# Shaping a minibinder for an Opitutus terrae protein

The target is a 3-keto-disaccharide hydrolase domain-containing protein from Opitutus terrae, and the binder has 64 residues. All structures and effects described here come from calculation, not experiment.

Target sequence: MPTPRSLCTITLLTAVALTSPVGSAAAPIEPDLKGLPTGTGWRFFNRTAVMLDEPGRTAIRLTGGAGLGLAILDGFSFQEGTIEFDVRGKAPPTESYVGLALFGIDETTFDAVYFKPFNFISDDEVRRSRAVQYVAMPTYNWAQLRKRYPGMHERPVMPVPDPAGWFHVTIVVGAGRIRAFVENSSEPCLDIKKLSTQDRGWIAFWVSNGSEGDFANLKITVP

Starting design: SRERELKFKFFKKEMRKALLLFFDFDEFVNAMKKLAKKLSPDDREVFEEALASVIRELQGEGIA

Modelled complex:
């Protein structure tokens, strides 16, 4: 299956291969999100996708499901590099769990970095400290990590995004580590050792608790 | 009763297994509360007692 970019674009890049050094970094990949509502280039777990009417932004909403939801980029396997996207959740408590799953094998085995926007500006310091979370399913869910490694795999989000607005996410994967950044900050809000055993797999937009999530501007840079 | 006690233990065991499928304590509790509403009044009473017990255990474990 070709990448989300058109086959003509890929063929053109192949023709430019004359300038590529041995072992060169790949060009950025910008998957077309317009395929999500029809499942073109994407496959789903427990959600459907609809296109949003967002001026100046090609944005989708994952919706129409319960529990965990995934929109998996079909035909793509990720090992290391940088994944960027814009995301919007909801501010009321427990109404929004949004993020990215990666190193996925199936709907039960994957890593995820996800955000709880309702915790971004909470008056409760403990809840604020649980605004971004890493998990490596099924072995290391939130409960196991909180019990075994308190304070290491969940953190406050800095700089603090608007809980009801769009924010930019950058996930950097390399040297056995996963780092998350928001709003193009130079400092990660989460920096953890990868705990899963698989070294590659699918990537997916991720939601949970039956919640919706809005996503835009996916960009993948492979070394 | 013995039937009630067995049902209580069964609900707690299943809740502990289900915990592994969730991504947040509040998510887990909300899911259990939704499931409780689908049960008969008698089953719901036992289920809610089991849930309260599991919540106390998770709080004591530092997971809540």
């Amino acid at each position: 299956m070709p990448t989300p970019r058109s086959l003509c674009t890929i063929t053109l890049l192949t023709a430019v291969a004359l300038t590529s050094p041995v072992g060169s970094a790949a060009a950025p990949i910008e998957p077309d999100l317009k395929g999500l509502p029809t499942g073109t280039g994407w496959r789903f777990f427990n959600r459907t996708a609809v296109m949003l009417d967002e001026p100046g932004r090609t944005a989708i909403r994952l919706t129409g499901g319960a529990g965990l939801g995934l929109a998996i980029l079909d035909g793509f396997s990720f090992q290391e590099g940088t994944i960027e996207f814009d995301v919007r959740g909801k501010a009321p408590p427990t109404e929004s769990y949004v993020g990215l799953a990666l190193f996925g094998i199936d709907e039960t085995t994957f890593d995820a970095v996800y955000f709880k926007p309702f915790n971004f500006i909470s008056d409760d310091e403990v809840r604020r400290s649980r605004a971004v979370q890493y998990v490596a399913m099924p072995t290391y869910n939130w409960a196991q990590l909180r019990k075994r490694y308190p304070g290491m795999h969940e953190r406050p989000v800095m700089p603090v995004p608007d809980p009801a607005g769009w924010f930019h996410v950058t996930i950097v994967v390399g040297a056995g580590r996963i780092r998350a950044f928001v709003e193009n900050s130079s400092e990660p809000c989460l920096d953890i050792k990868k705990l899963s055993t698989q070294d590659r797999g699918w990537i997916a937009f991720w939601v949970s608790n039956g919640s919706e999530g809005d996503f835009a501007n996916l960009k993948i840079t492979v070394p | 009763s013995r039937e009630r006690e067995l049902k209580f233990k069964f609900f707690k065991k299943e809740m502990r297994k289900a915990l592994l499928l969730f991504f947040d304590f509040d998510e887990f509790v909300n899911a259990m509360k939704k499931l409780a509403k689908k049960l008969s009044p008698d089953d719901r009473e036992v289920f809610e007692e089991a849930l309260a017990s599991v919540i106390r255990e998770l709080q004591g474990e530092g997971i809540a």

The binder presents the loop between helices 1 and 2 to the target. There, F23 nestles among target L68, F110, Y114, V135, M137 and W206, while D24 pairs with target K116. Binder L19, F25 and the tail residue I63 gather around target W142. Binder D26 and E61 form salt bridges with target R127 and K147, respectively.

Each mutant is built from and compared with the template, the best design so far. Edits always refer to the binder.

## 1. L20Y, F23H, F25M

L20 in helix 1 grazes the target, F23 fills its hydrophobic pocket, and F25 in helix 2 leans on target W142. What happens when they become tyrosine, histidine and methionine?

Prediction: The calculation strongly disfavors this mutant and finds no reliable pose. Polar histidine may suit the pocket poorly, though its effect is not isolated.

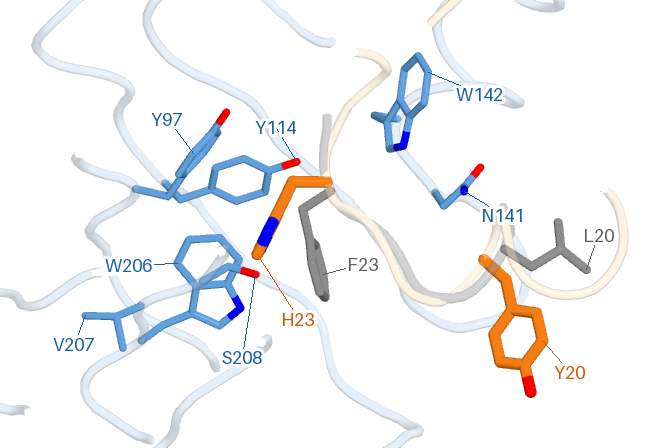
F23H and L20Y overlaid on the template's pose, old side chains gray and new orange, with target Y114, W142 and W206 in blue. In every panel, a dashed line is a polar contact in that particular model; the text goes by what most predictions agree on, which may be fewer bonds.

## 2. F22K, E61K

F22 in helix 1 makes a backbone hydrogen bond to target W142, and E61 in helix 3 pairs with target K147. How does lysine fare at both positions?

Prediction: The pair is strongly disfavored, with no convincing placement. K61 would replace an attraction to target K147 with a repulsion, which may contribute.

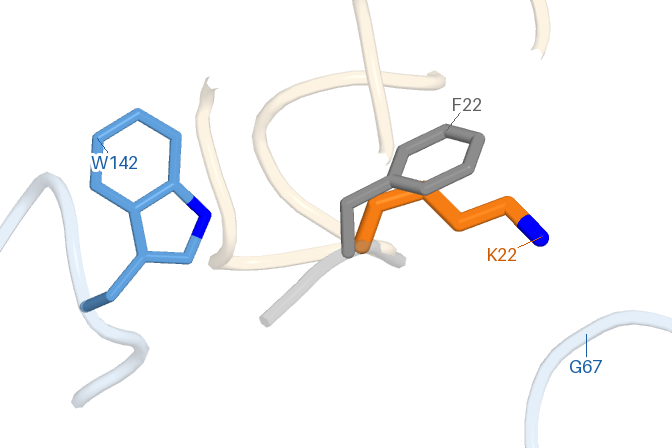
F22K overlaid near target G67 and W142.

## 3. D24Y, N30L, I63V

D24 bonds with target Y97 and K116, N30 in helix 2 brushes target T94 and N209, and I63 rests against target W142, A143 and K147. What do tyrosine, leucine and valine do here?

Prediction: They are heavily disfavored, and the pose is uncertain. Removing the charge that pairs with target K116 is one plausible cause.

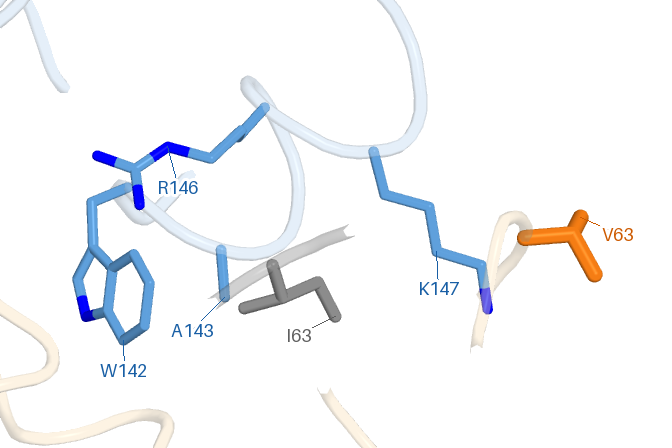
I63V overlaid near target W142, A143 and K147.

## 4. L20E, E27P

L20 skims target M137, N141 and Q144, while E27 in helix 2 hydrogen-bonds to target S208 and N209. What follows from glutamate at 20 and proline at 27?

Prediction: The calculation favors this mutant, which becomes the template. P27 lies against target Y97 and N209, while E20 makes only glancing contact. Binder D24 gains a salt bridge to target R146, and F23 trades target F110 and V135 for S208 and N209. Proline may steady the start of helix 2, though either edit could be responsible.

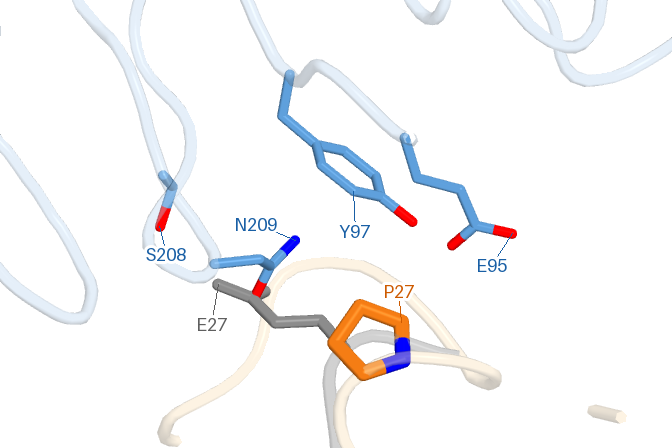
E27P with target Y97, S208 and N209.

## 5. F23R, F25K, A64L

F23 occupies the pocket, F25 touches target W142, and the backbone of terminal A64 bonds to target R130. How are two positive charges and a leucine received?

Prediction: They are disfavored by a wide margin. R23 still reaches target Y114 and W206 but loses L68 and M137. K25 sits near target R130, and L64 only grazes target W142. Lost hydrophobic contact and charge repulsion are likely costs.

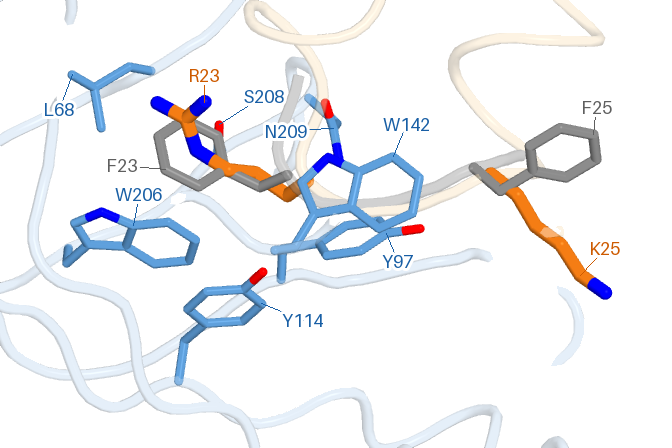
F23R and F25K with target Y114, W142 and W206.

## 6. F23G, P27N

The F23 ring meets target Y114 and W206, and P27 meets target Y97 and N209. What if they become glycine and asparagine?

Prediction: The calculation strongly disfavors the change and cannot place the binder reliably. Glycine would leave the pocket empty, and both edits probably loosen the backbone.

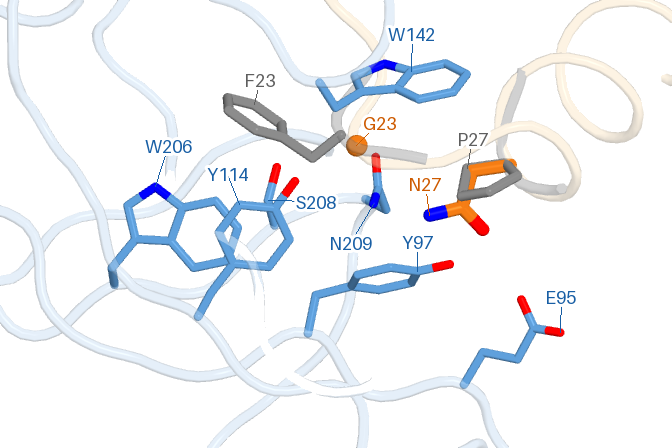
F23G and P27N overlaid near target Y97, Y114 and W206.

## 7. F22K, F23Y, E61Y

F22 bonds through its backbone to target W142, F23 sits in the pocket, and E61 pairs with target K147. How do a lysine and two tyrosines compare?

Prediction: This mutant is strongly disfavored and has no dependable pose. It removes the acid facing target K147 and adds a hydroxyl at the pocket, but the edits' shares cannot be separated.

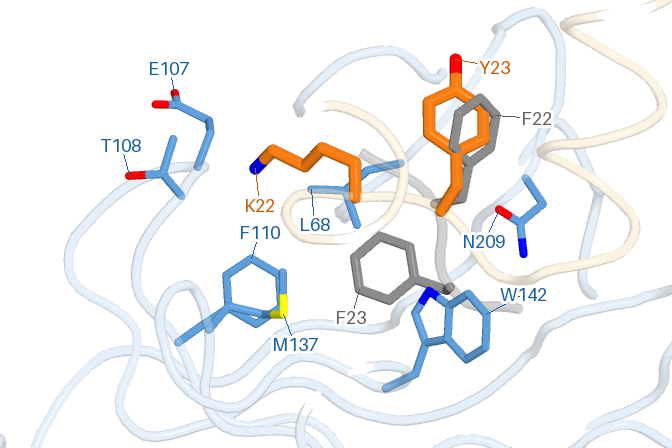
F23Y and F22K overlaid near target L68, F110 and M137.

## 8. F22R, F23M

At the end of helix 1, F22 bonds to target W142, and neighboring F23 contacts target M137 and W206. What comes of arginine and methionine?

Prediction: Together they are heavily disfavored, leaving the placement unresolved. Methionine is hydrophobic, but its flexible chain may be a poor substitute for a flat ring.

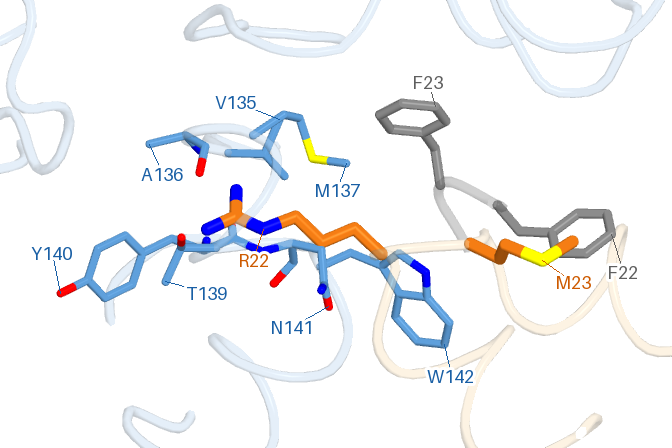
F23M and F22R overlaid near target V135, M137 and W142.

## 9. F25Y, I63P

F25 and I63 both touch target W142, and I63 also contacts target A143 and K147 and makes a backbone bond to R146. What do tyrosine and proline change?

Prediction: The calculation disfavors them. Y25 stays on target W142, but P63 moves to target R127, and binder E61 loses its salt bridge. Proline lacks a backbone NH and restricts the chain, which may redirect the tail.

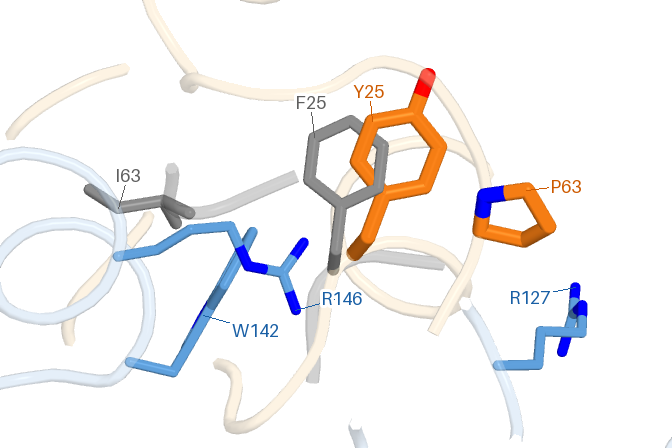
I63P and F25Y with target R127, W142 and R146, the old binder overlaid on the new pose.

## 10. F23M, I63K

F23 lies in the pocket, and I63 covers target W142 and A143. How does the design respond to methionine and lysine?

Prediction: It is strongly disfavored. M23 keeps much of the pocket contact, but K63 merely brushes target V126 and R130, and the salt bridges to target R146 and K147 disappear. That positive patch probably repels lysine.

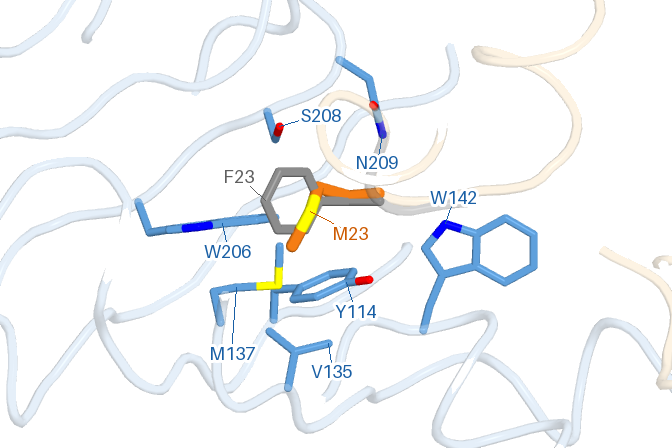
F23M with target Y114, M137 and W206.

## 11. G62S, I63P

In the tail, G62 lightly touches target R130 and R146, while I63 lies along the target helix bearing W142. What is the effect of serine and proline?

Prediction: The pair is disfavored by the calculation. Neither new residue holds a lasting contact, and the salt bridges to target R146 and K147 are lost. Both I63P mutants suggest that proline keeps the tail off this helix.

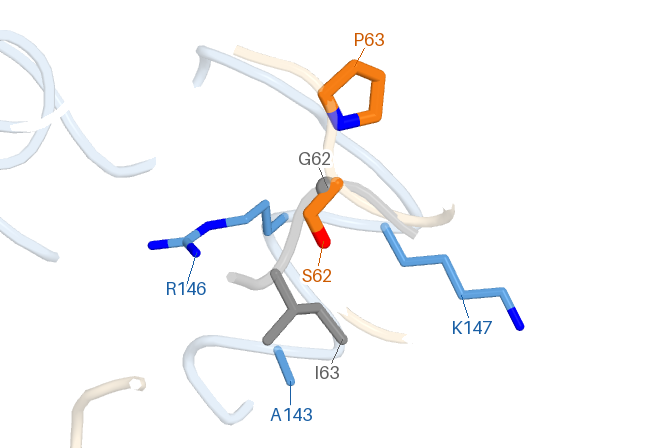
I63P and G62S with target A143, R146 and K147, the old binder overlaid on the new pose.

## 12. F23Q, F25E, P27N

F23 contacts the pocket, F25 touches target W142, and P27 touches target Y97 and N209. What if all three turn polar?

Prediction: The calculation disfavors this heavily, and no trustworthy pose emerges. Burying polar groups against these largely aromatic surfaces probably costs hydration without compensating bonds.

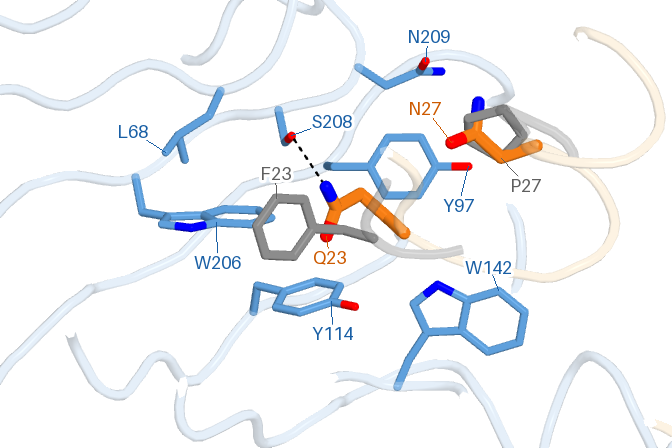
F23Q and P27N with target Y97, Y114 and W206.

## 13. F23Y, F25L, E61N

F23 sits in the pocket, F25 on target W142, and E61 beside target K147. How do tyrosine, leucine and asparagine perform?

Prediction: They are disfavored. Y23 and L25 preserve their predecessors' contacts, but N61 touches target K147 without a salt bridge. Binder I63 leaves target W142 and A143, and binder D24 loses target R146. The cost may therefore lie outside the pocket.

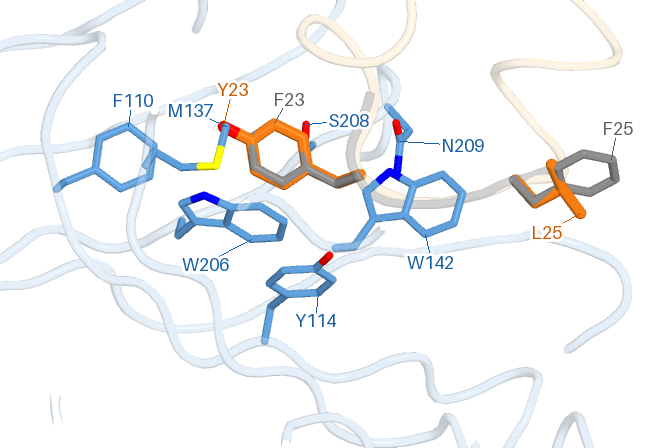
F23Y and F25L with target Y114, W142 and W206.

## 14. L21W, F22A, G60A

L21 in helix 1 and G60 in helix 3 have no regular target contact, while F22 makes a backbone bond to target W142. What do a tryptophan and two alanines bring?

Prediction: This mutant is favored by the calculation, and all three edits join the template. W21 lies against target T108, F110 and M137. The A22 backbone bonds to target N209, and binder L19 takes over the backbone bond to target W142. A60 stays off the interface, and binder D24 loses its bridge to target R146. The broad tryptophan ring plausibly adds buried surface, though no edit is tested alone.

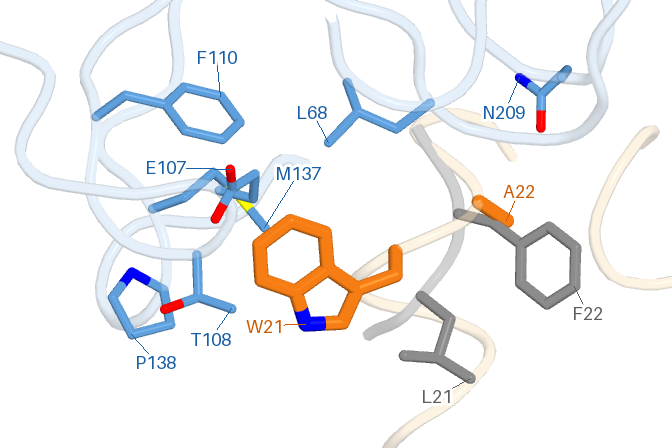
L21W and F22A with target T108, F110, M137 and N209.

## 15. L19D, D26E, I63Q

L19 in helix 1 and I63 both rest on target W142 and A143, while D26 in helix 2 pairs with target R127. Where do aspartate, glutamate and glutamine lead?

Prediction: The result is strongly disfavored, with no clear pose. D26E keeps its charge, so losing hydrophobic cover around target W142 seems the likelier cause.

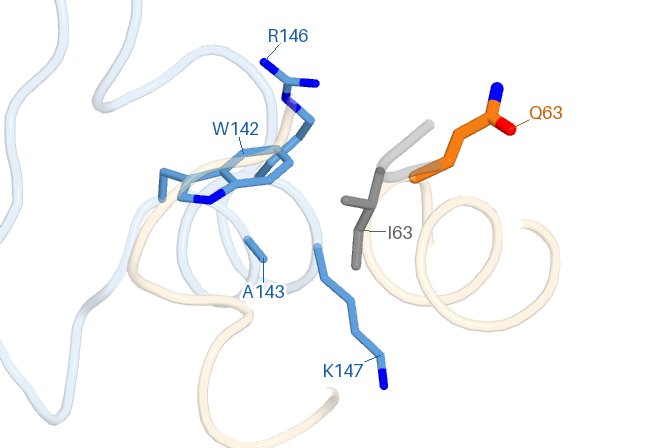
I63Q overlaid near target W142, A143 and K147.

## 16. L19K, W21Y, P27L

L19 touches target W142 and A143, W21 spans target T108, F110 and M137, and P27 meets target Y97 and N209. How do lysine, tyrosine and leucine fare?

Prediction: The calculation disfavors them by a large margin and settles on no reliable placement. A charge beside target W142, a smaller ring and a less constrained helix start could each contribute.

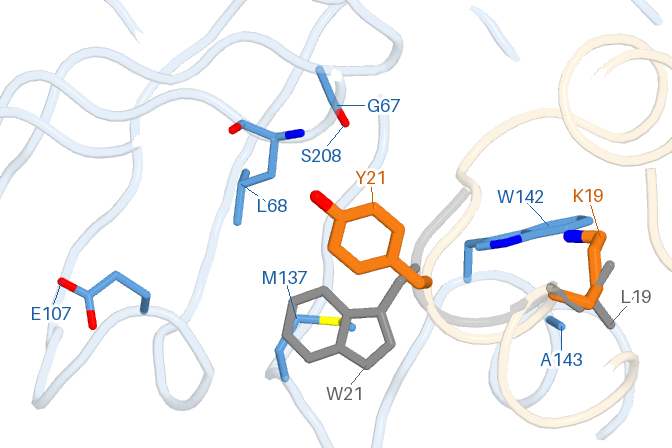
W21Y and L19K overlaid near target M137, W142 and A143.

## The resulting design

The best design is mutant 14, carrying L20E, L21W, F22A, E27P and G60A. The calculation strongly favors it over the start, and its interface is confidently predicted.

Final sequence: SRERELKFKFFKKEMRKALEWAFDFDPFVNAMKKLAKKLSPDDREVFEEALASVIRELQAEGIA

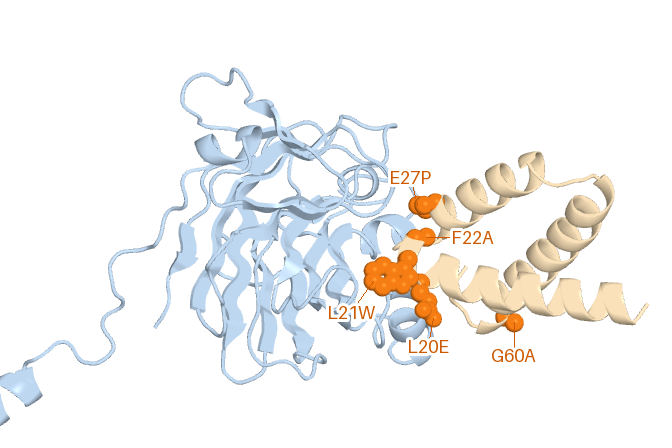
The whole final complex, target pale blue and binder pale orange, with side chains that differ from the start as orange spheres.

## What this target wants

The predictions favor phenylalanine at binder position 23, in the pocket lined by target L68, Y114, M137 and W206. Every mutant replacing it is disfavored, although each carries other edits too. Nearby, the favored designs bring a broad aromatic ring at 21, a small side chain at 22 and proline at 27.

They also favor hydrophobic side chains at binder positions 19, 25 and 63 around target W142, and acids at 24, 26 and 61 facing target K116, R127 and K147. The predictions argue against emptying the pocket, putting charged or strongly polar groups at the hydrophobic positions, placing lysine near the target's positive residues, and using proline at 63.